# WxcM-like domain-containing protein: a three-helix minibinder and its interface

## The surface being covered

The binder covers a mixed patch of this bacterial protein: exposed strand faces bordered by several loops, with one helix residue at the edge. Greasy side chains lie close to charged ones and to open backbone. The binder is an 87-residue minibinder that lays its first and third helices across the patch.

Target sequence: MKPIPKHSDERGFLIEFLREDENILNFKGQVYASTISPGDIRGNHYHNEKTEIFCVLKGKLKVLIQNINSNKVDEFILDGNKEDLDRLLVPPKFAHTFTNIGNEEVILLAWGNKVHNHEDPDQYEFIIKKQ

Starting design, the first template: NAAERKLALSIILEVMNEYFRDAVDEGVDTFEELEAVLREARAEIEARFEENGLDAEEYQEAIDNWIEEYSETYERMIELGQEEANQ

Modelled complex:
Amino acid sequence: MKPIPKHSDERGFLIEFLREDENILNFKGQVYASTISPGDIRGNHYHNEKTEIFCVLKGKLKVLIQNINSNKVDEFILDGNKEDLDRLLVPPKFAHTFTNIGNEEVILLAWGNKVHNHEDPDQYEFIIKKQ
Amino acid sequence: NAAERKLALSIILEVMNEYFRDAVDEGVDTFEELEAVLREARAEIEARFEENGLDAEEYQEAIDNWIEEYSETYERMIELGQEEANQ
């Protein structure tokens, strides 16, 4: 995905995570944020119905991506310290794992095209093993 | 208008997700197979646009952008598979 500018000054920064004129927002789904402590891991799952877009606002996150019918593992770094912030799209059936490889708390921002249903989540465990 | 645009974007995303799920489940692992999947997904998007009174020409940039974003993820997995086979 096209990186987004980080508009910074002495007070902090502002980002426009997803803009309507990018033809992304269909008014469905949700935006959420989560934090990841140094050395901790989140994810190890895939979705059948949901597409998600991720951005890291603070810290350094290693992302592993794997098509569940493949033994091939792709690796990305999402780094909140870059001048322009990367965005990562994860379609259905692509397992993903997030590891905080830095020394500070990661702040992860996400949009998903479907609302999370806590009683019937579209979330299937898949542990990515990359050696 | 805004309602029309939201419907158009929902159709694009829904079809891309349907075709990608099927591609993964069928074990698509060549660029030729993926190209066929993407061509069929575009045709289905256009067919659903017609069924809903939407003008596909008005949304060609959105369709192209979503197809490209989805294909990049799948193509990387195909590329990694070919590189490992050469090792």

Helix 1 runs past target loop residues Asn23 to Lys28, then Glu49 and Thr51, then the loop holding Pro91, Pro92 and Lys93. Helix 3 crosses target Ile24, Leu89 and Phe94 and ends near Asp74 and Lys72. Structures and outcomes here are all computed; the binding effects are plausible, but nobody has measured them.

Each candidate below is compared with the template, the best design at that point. A candidate becomes the new template only where the text says so.

## Asn17 and the middle of helix 1

The substitution N17S is predicted to be tolerated, with binding about level, and the template stays. In the template, the side chain of Asn17 hydrogen-bonds to target Thr51 and to the backbone of target Glu49, and it rests against target Pro92. Ser17 gives up the Glu49 bond but keeps the other two contacts. A small polar group probably meets most of this site's needs.

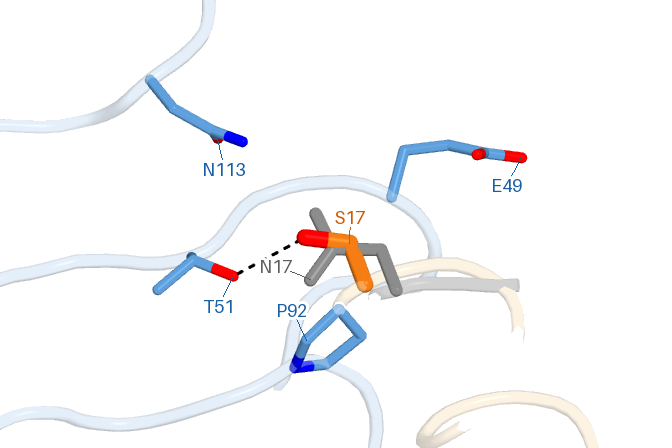
N17S in close-up, with the old side chain gray, the new one orange, and target Glu49, Thr51, Pro92 and Asn113 in blue. Throughout, dashed lines are the polar contacts of just the one model drawn; a bond that most other predictions lack is treated as absent in the text.

N17I comes together with E69T, on helix 3, and the pair is less likely to bind, by the model; the template is kept. Ile17 still touches target Pro92 but has lost both hydrogen bonds, as a side chain with no polar group must. Thr69 touches target Met1 and Leu89, without Glu69's hydrogen bond to the Met1 backbone. The two losses can't be separated.

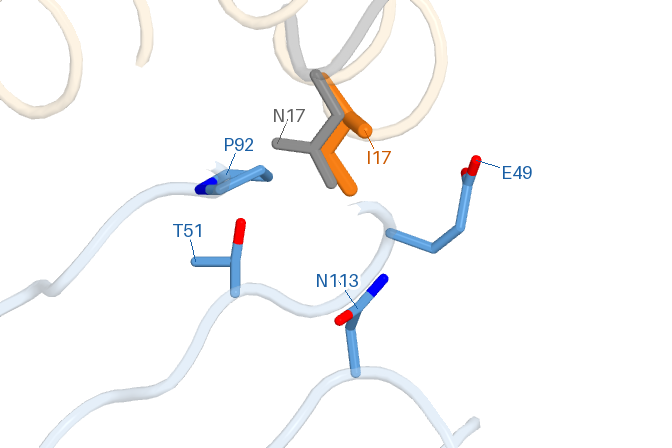
N17I in close-up, with target Glu49, Thr51, Pro92 and Asn113.

The next candidate carries N17K and E69D, and the pair is predicted to be severely damaging. The template does not change. The model settles on no reliable placement for this candidate, so there are no new contacts to read. Lys17 would put a long, charged side chain where a short, neutral one sat, which may contribute, but E69D could also play a part.

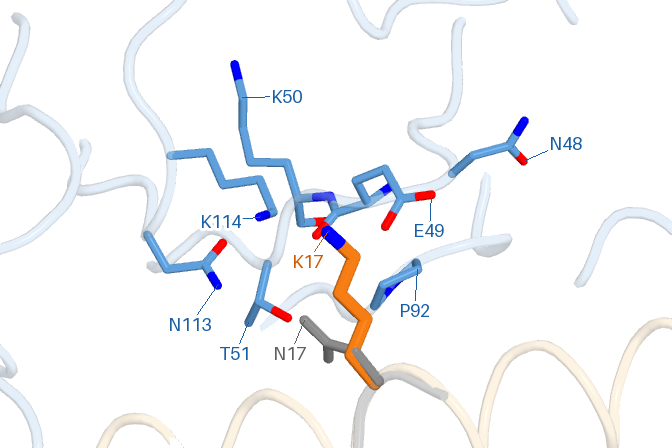
N17K laid onto the earlier design's pose, with target Asn48, Glu49, Lys50, Thr51, Pro92, Asn113 and Lys114.

L13P and D25A, both on helix 1, arrive together, and computed binding falls sharply. The template stays in place. Before the change, Leu13 touches target Asn113 and Asp25 forms a salt bridge with target Lys93. Afterwards the model again finds no dependable pose. Proline disrupts helices, so L13P is the likelier cause, though this pair alone cannot prove it.

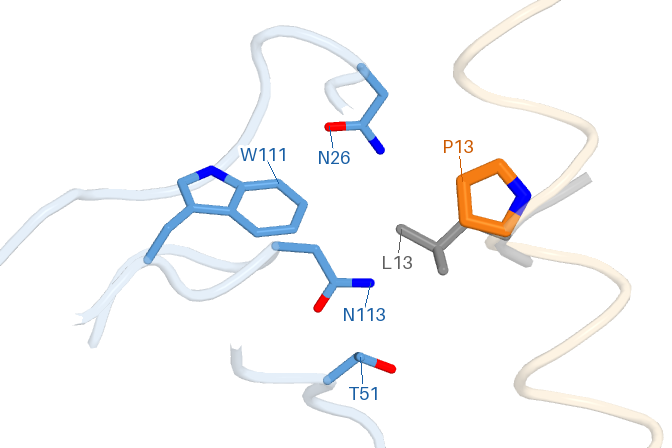
L13P in close-up, with target Asn26, Thr51, Trp111 and Asn113.

## Trp66, Leu13 and Phe20

W66S, on helix 3, lowers predicted affinity, and the template is unchanged. Trp66 lies against target Ile24 and Leu89, and its side chain hydrogen-bonds to the backbone of target Asn23. Ser66 has no lasting contact with the target at all. The likely reason is size: serine is too small to replace the broad aromatic surface.

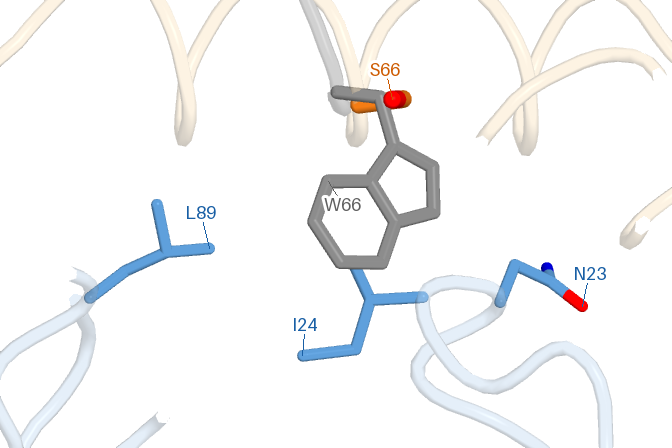
W66S in close-up, with target Asn23, Ile24 and Leu89.

With L13A, computed binding goes down, and the template remains. Leu13 touches target Asn113; Ala13 loses that and only grazes target Asn26. Trp66 also loses its contact with target Leu89 in this model. The smaller side chain probably leaves this part of helix 1 underfilled.

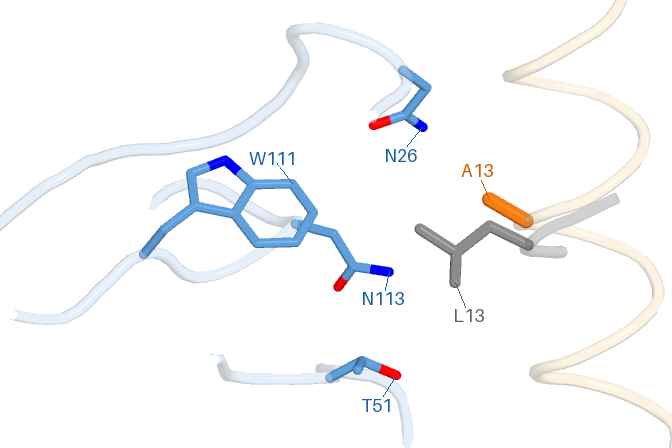
L13A in close-up, with target Asn26, Thr51, Trp111 and Asn113.

F20W on helix 1 and E84F near the end of helix 3 are made together, and the pair is predicted to be neutral. The template carries on as before. Phe20 touches target Pro91, while Trp20 reaches Pro91, Pro92 and Phe94 and hydrogen-bonds to the Pro92 backbone. Phe84 still touches target Lys72 but cannot form Glu84's salt bridge with it. One change may offset the other, or neither may matter much.

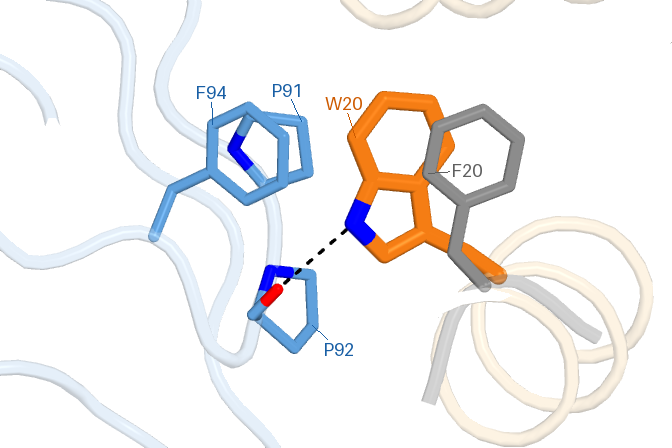
F20W in close-up, from the candidate that also carries E84F, with target Pro91, Pro92 and Phe94.

## Thr73 and Arg76 on helix 3

T73V is predicted to be advantageous, and this candidate becomes the new template. Thr73 touches target Pro91 and Phe94; Val73 keeps both and adds target Leu89. These neighbors are nonpolar, so exchanging a hydroxyl for a methyl group plausibly suits them better.

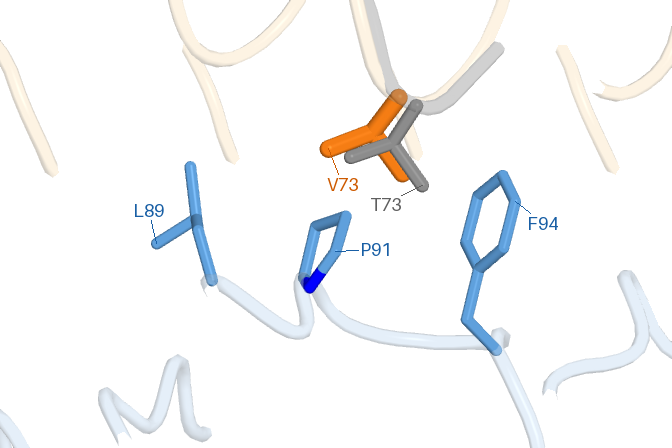
T73V in close-up, with target Leu89, Pro91 and Phe94.

R76L makes the design less likely to bind, by the model, so the template with Val73 is retained. Arg76 forms a salt bridge with target Asp74. Leu76 touches Asp74 and target Phe76, but it has no charge to pair with the aspartate, and that loss is the probable reason.

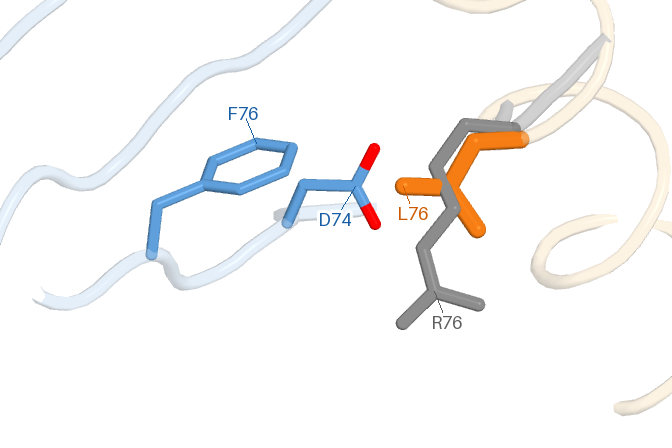
R76L in close-up, with target Asp74 and Phe76.

## Leu9 and Trp66

For L9T, near the start of helix 1, predicted affinity stays about where it was, and the template is not replaced. Leu9 touches target Asn23 and Asn26, whereas Thr9 keeps only Asn26. Nearby Arg5 also loses its hydrogen bonds to target Asn23 and the Glu20 backbone. With polar asparagines as neighbors, a greasy side chain may have little advantage here.

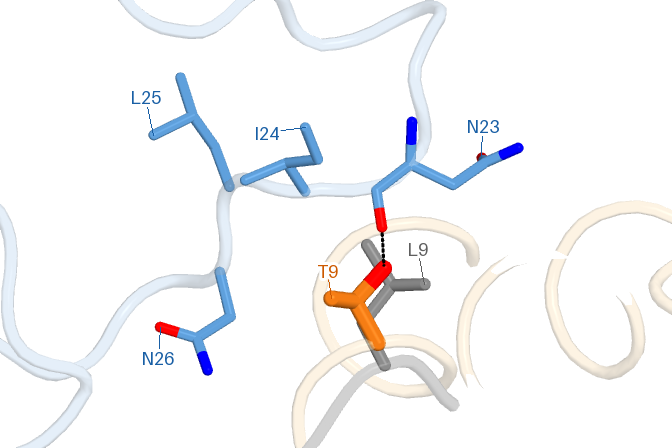
L9T in close-up, with target Asn23, Ile24, Leu25 and Asn26.

W66E returns to the helix 3 tryptophan and is predicted to be highly damaging; the template stands. Glu66 keeps contact with target Ile24 but loses Leu89 and the hydrogen bond to the Asn23 backbone. Like serine, glutamate lacks the aromatic surface, and it also places a negative charge beside nonpolar residues, which may explain the larger drop.

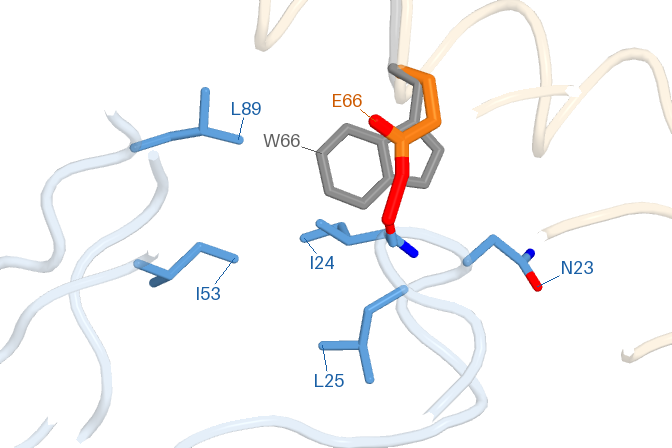
W66E in close-up, with target Asn23, Ile24, Leu25, Ile53 and Leu89.

## Lys6 and Met77

K6R, early in helix 1, is combined with M77Q, late in helix 3. Together they make the design more likely to bind, by the model, and the pair is carried forward in a new template. Met77 touches only target Asn67. Gln77 touches Gln66, Asn67, Lys72 and Phe94 of the target, and its side chain hydrogen-bonds to the backbone of target Ile65, Asn67 and Lys72. Arg6 touches target Asn26 and Phe27, where Lys6 had touched Lys28. Glutamine can hydrogen-bond to open backbone and methionine's side chain hardly can, so M77Q is a plausible source of the gain, but the two effects are not isolated.

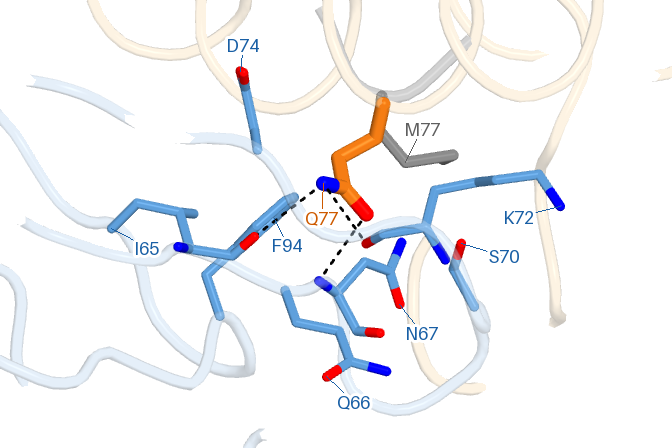
M77Q in close-up, with target Ile65, Gln66, Asn67, Ser70, Lys72, Asp74 and Phe94.

## Phe20 and Asp25 beside the proline loop

F20W, now on its own, leaves computed binding essentially unchanged, and the template is kept. Trp20 again spreads over target Pro91, Pro92 and Phe94 and hydrogen-bonds to the Pro92 backbone. The contacts alone would suggest a gain, and they do not explain why none is predicted.

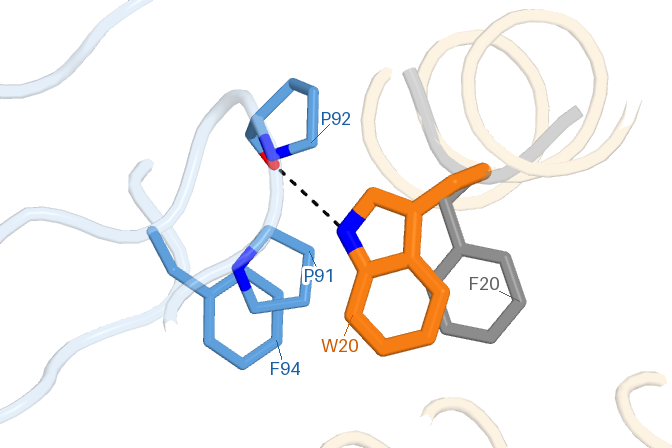
F20W as a single substitution, with target Pro91, Pro92 and Phe94.

D25K reverses a charge at the end of helix 1, yet it is predicted to be tolerated; the template does not move. Asp25 forms a salt bridge with target Lys93. Lys25 cannot, having the same charge as Lys93, and makes only slight contact with target Asn69. That salt bridge therefore seems to add little to predicted binding.

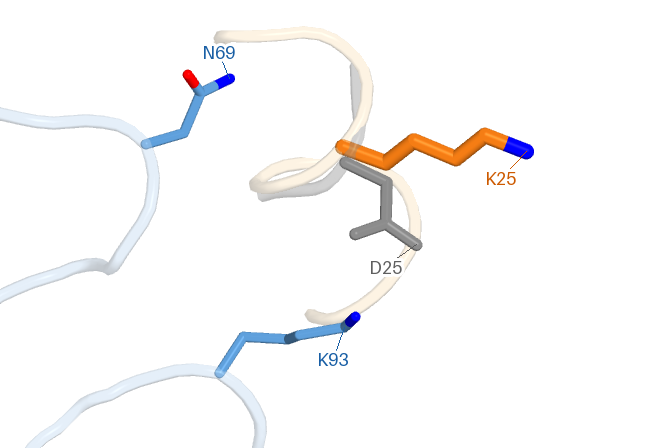
D25K in close-up, with target Asn69 and Lys93.

## Leu13 and Arg5 along helix 1

With L13I, predicted affinity rises, and Ile13 enters the template. Both Leu13 and Ile13 touch target Asn113, and no other contact changes. The two side chains are equally greasy and differ only in where they branch, so the contacts leave the gain unexplained.

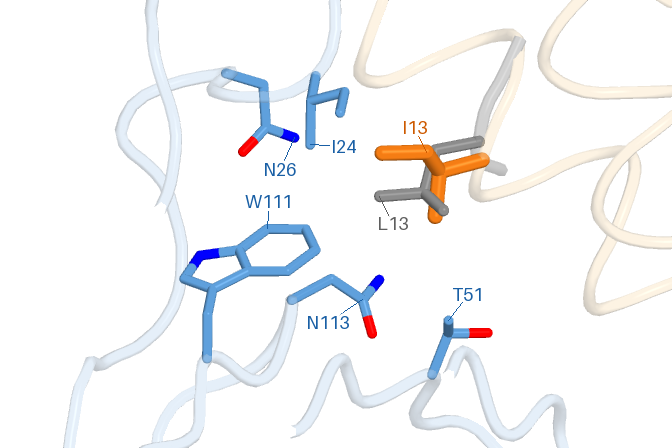
L13I in close-up, with target Ile24, Asn26, Thr51, Trp111 and Asn113.

R5Q comes with G27E, in the loop after helix 1, and the pair leaves computed binding about level, so the template is not replaced. Arg5 touches target Glu20. Gln5 hydrogen-bonds through its side chain to the Glu20 backbone and to target Asn23. Gly27 has no lasting contact, while Glu27 touches target Asn69. The added contacts bring no predicted gain, for reasons the model does not show.

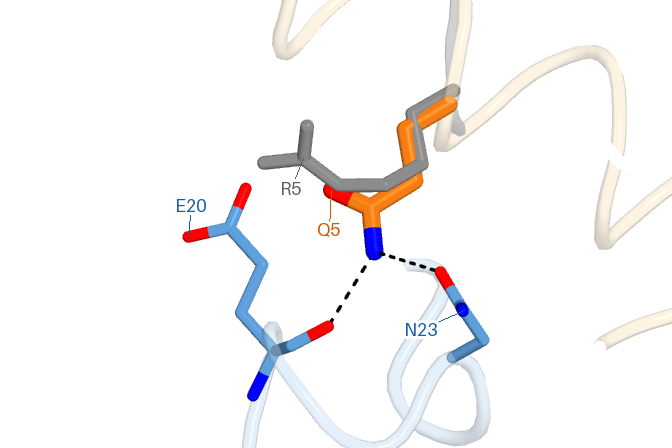
R5Q in close-up, with target Glu20 and Asn23.

## The final complex

The best design is the template with Ile13. It differs from the starting design by K6R, L13I, T73V and M77Q, and it is predicted to bind far better.

Final design: NAAERRLALSIIIEVMNEYFRDAVDEGVDTFEELEAVLREARAEIEARFEENGLDAEEYQEAIDNWIEEYSEVYERQIELGQEEANQ

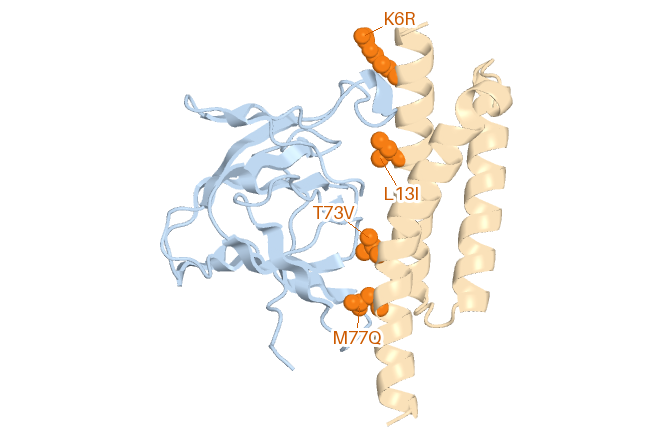
The whole final complex, with the target pale blue, the binder pale orange, and the side chains that differ from the start shown as orange spheres.

## What this target wants from a binder

The predictions favor a nonpolar center on helix 3. Position 66 calls for a broad aromatic: Trp66 covers target Ile24 and Leu89, and both serine and glutamate are predicted to cost binding there. Position 73 favors valine against target Leu89, Pro91 and Phe94.

Around that center, polar groups need partners. Arg76 suits target Asp74, and leucine is a poor substitute. Gln77 fits the open backbone near target Asn67 and Lys72, though its benefit was seen only alongside K6R. At position 17, a small polar side chain, asparagine or serine, is favored near target Thr51; isoleucine and lysine look unfavorable, with the caveat that each came with a change at Glu69.

On helix 1, position 13 favors isoleucine over leucine, while alanine appears too small and proline is best avoided inside the helix. Several positions are more forgiving: phenylalanine and tryptophan score alike at 20, as do leucine and threonine at 9, and Asp25 can become lysine. The broader lesson is that more contacts do not guarantee stronger predicted binding: Trp20 gains several and changes nothing, while Ile13 gains none and helps.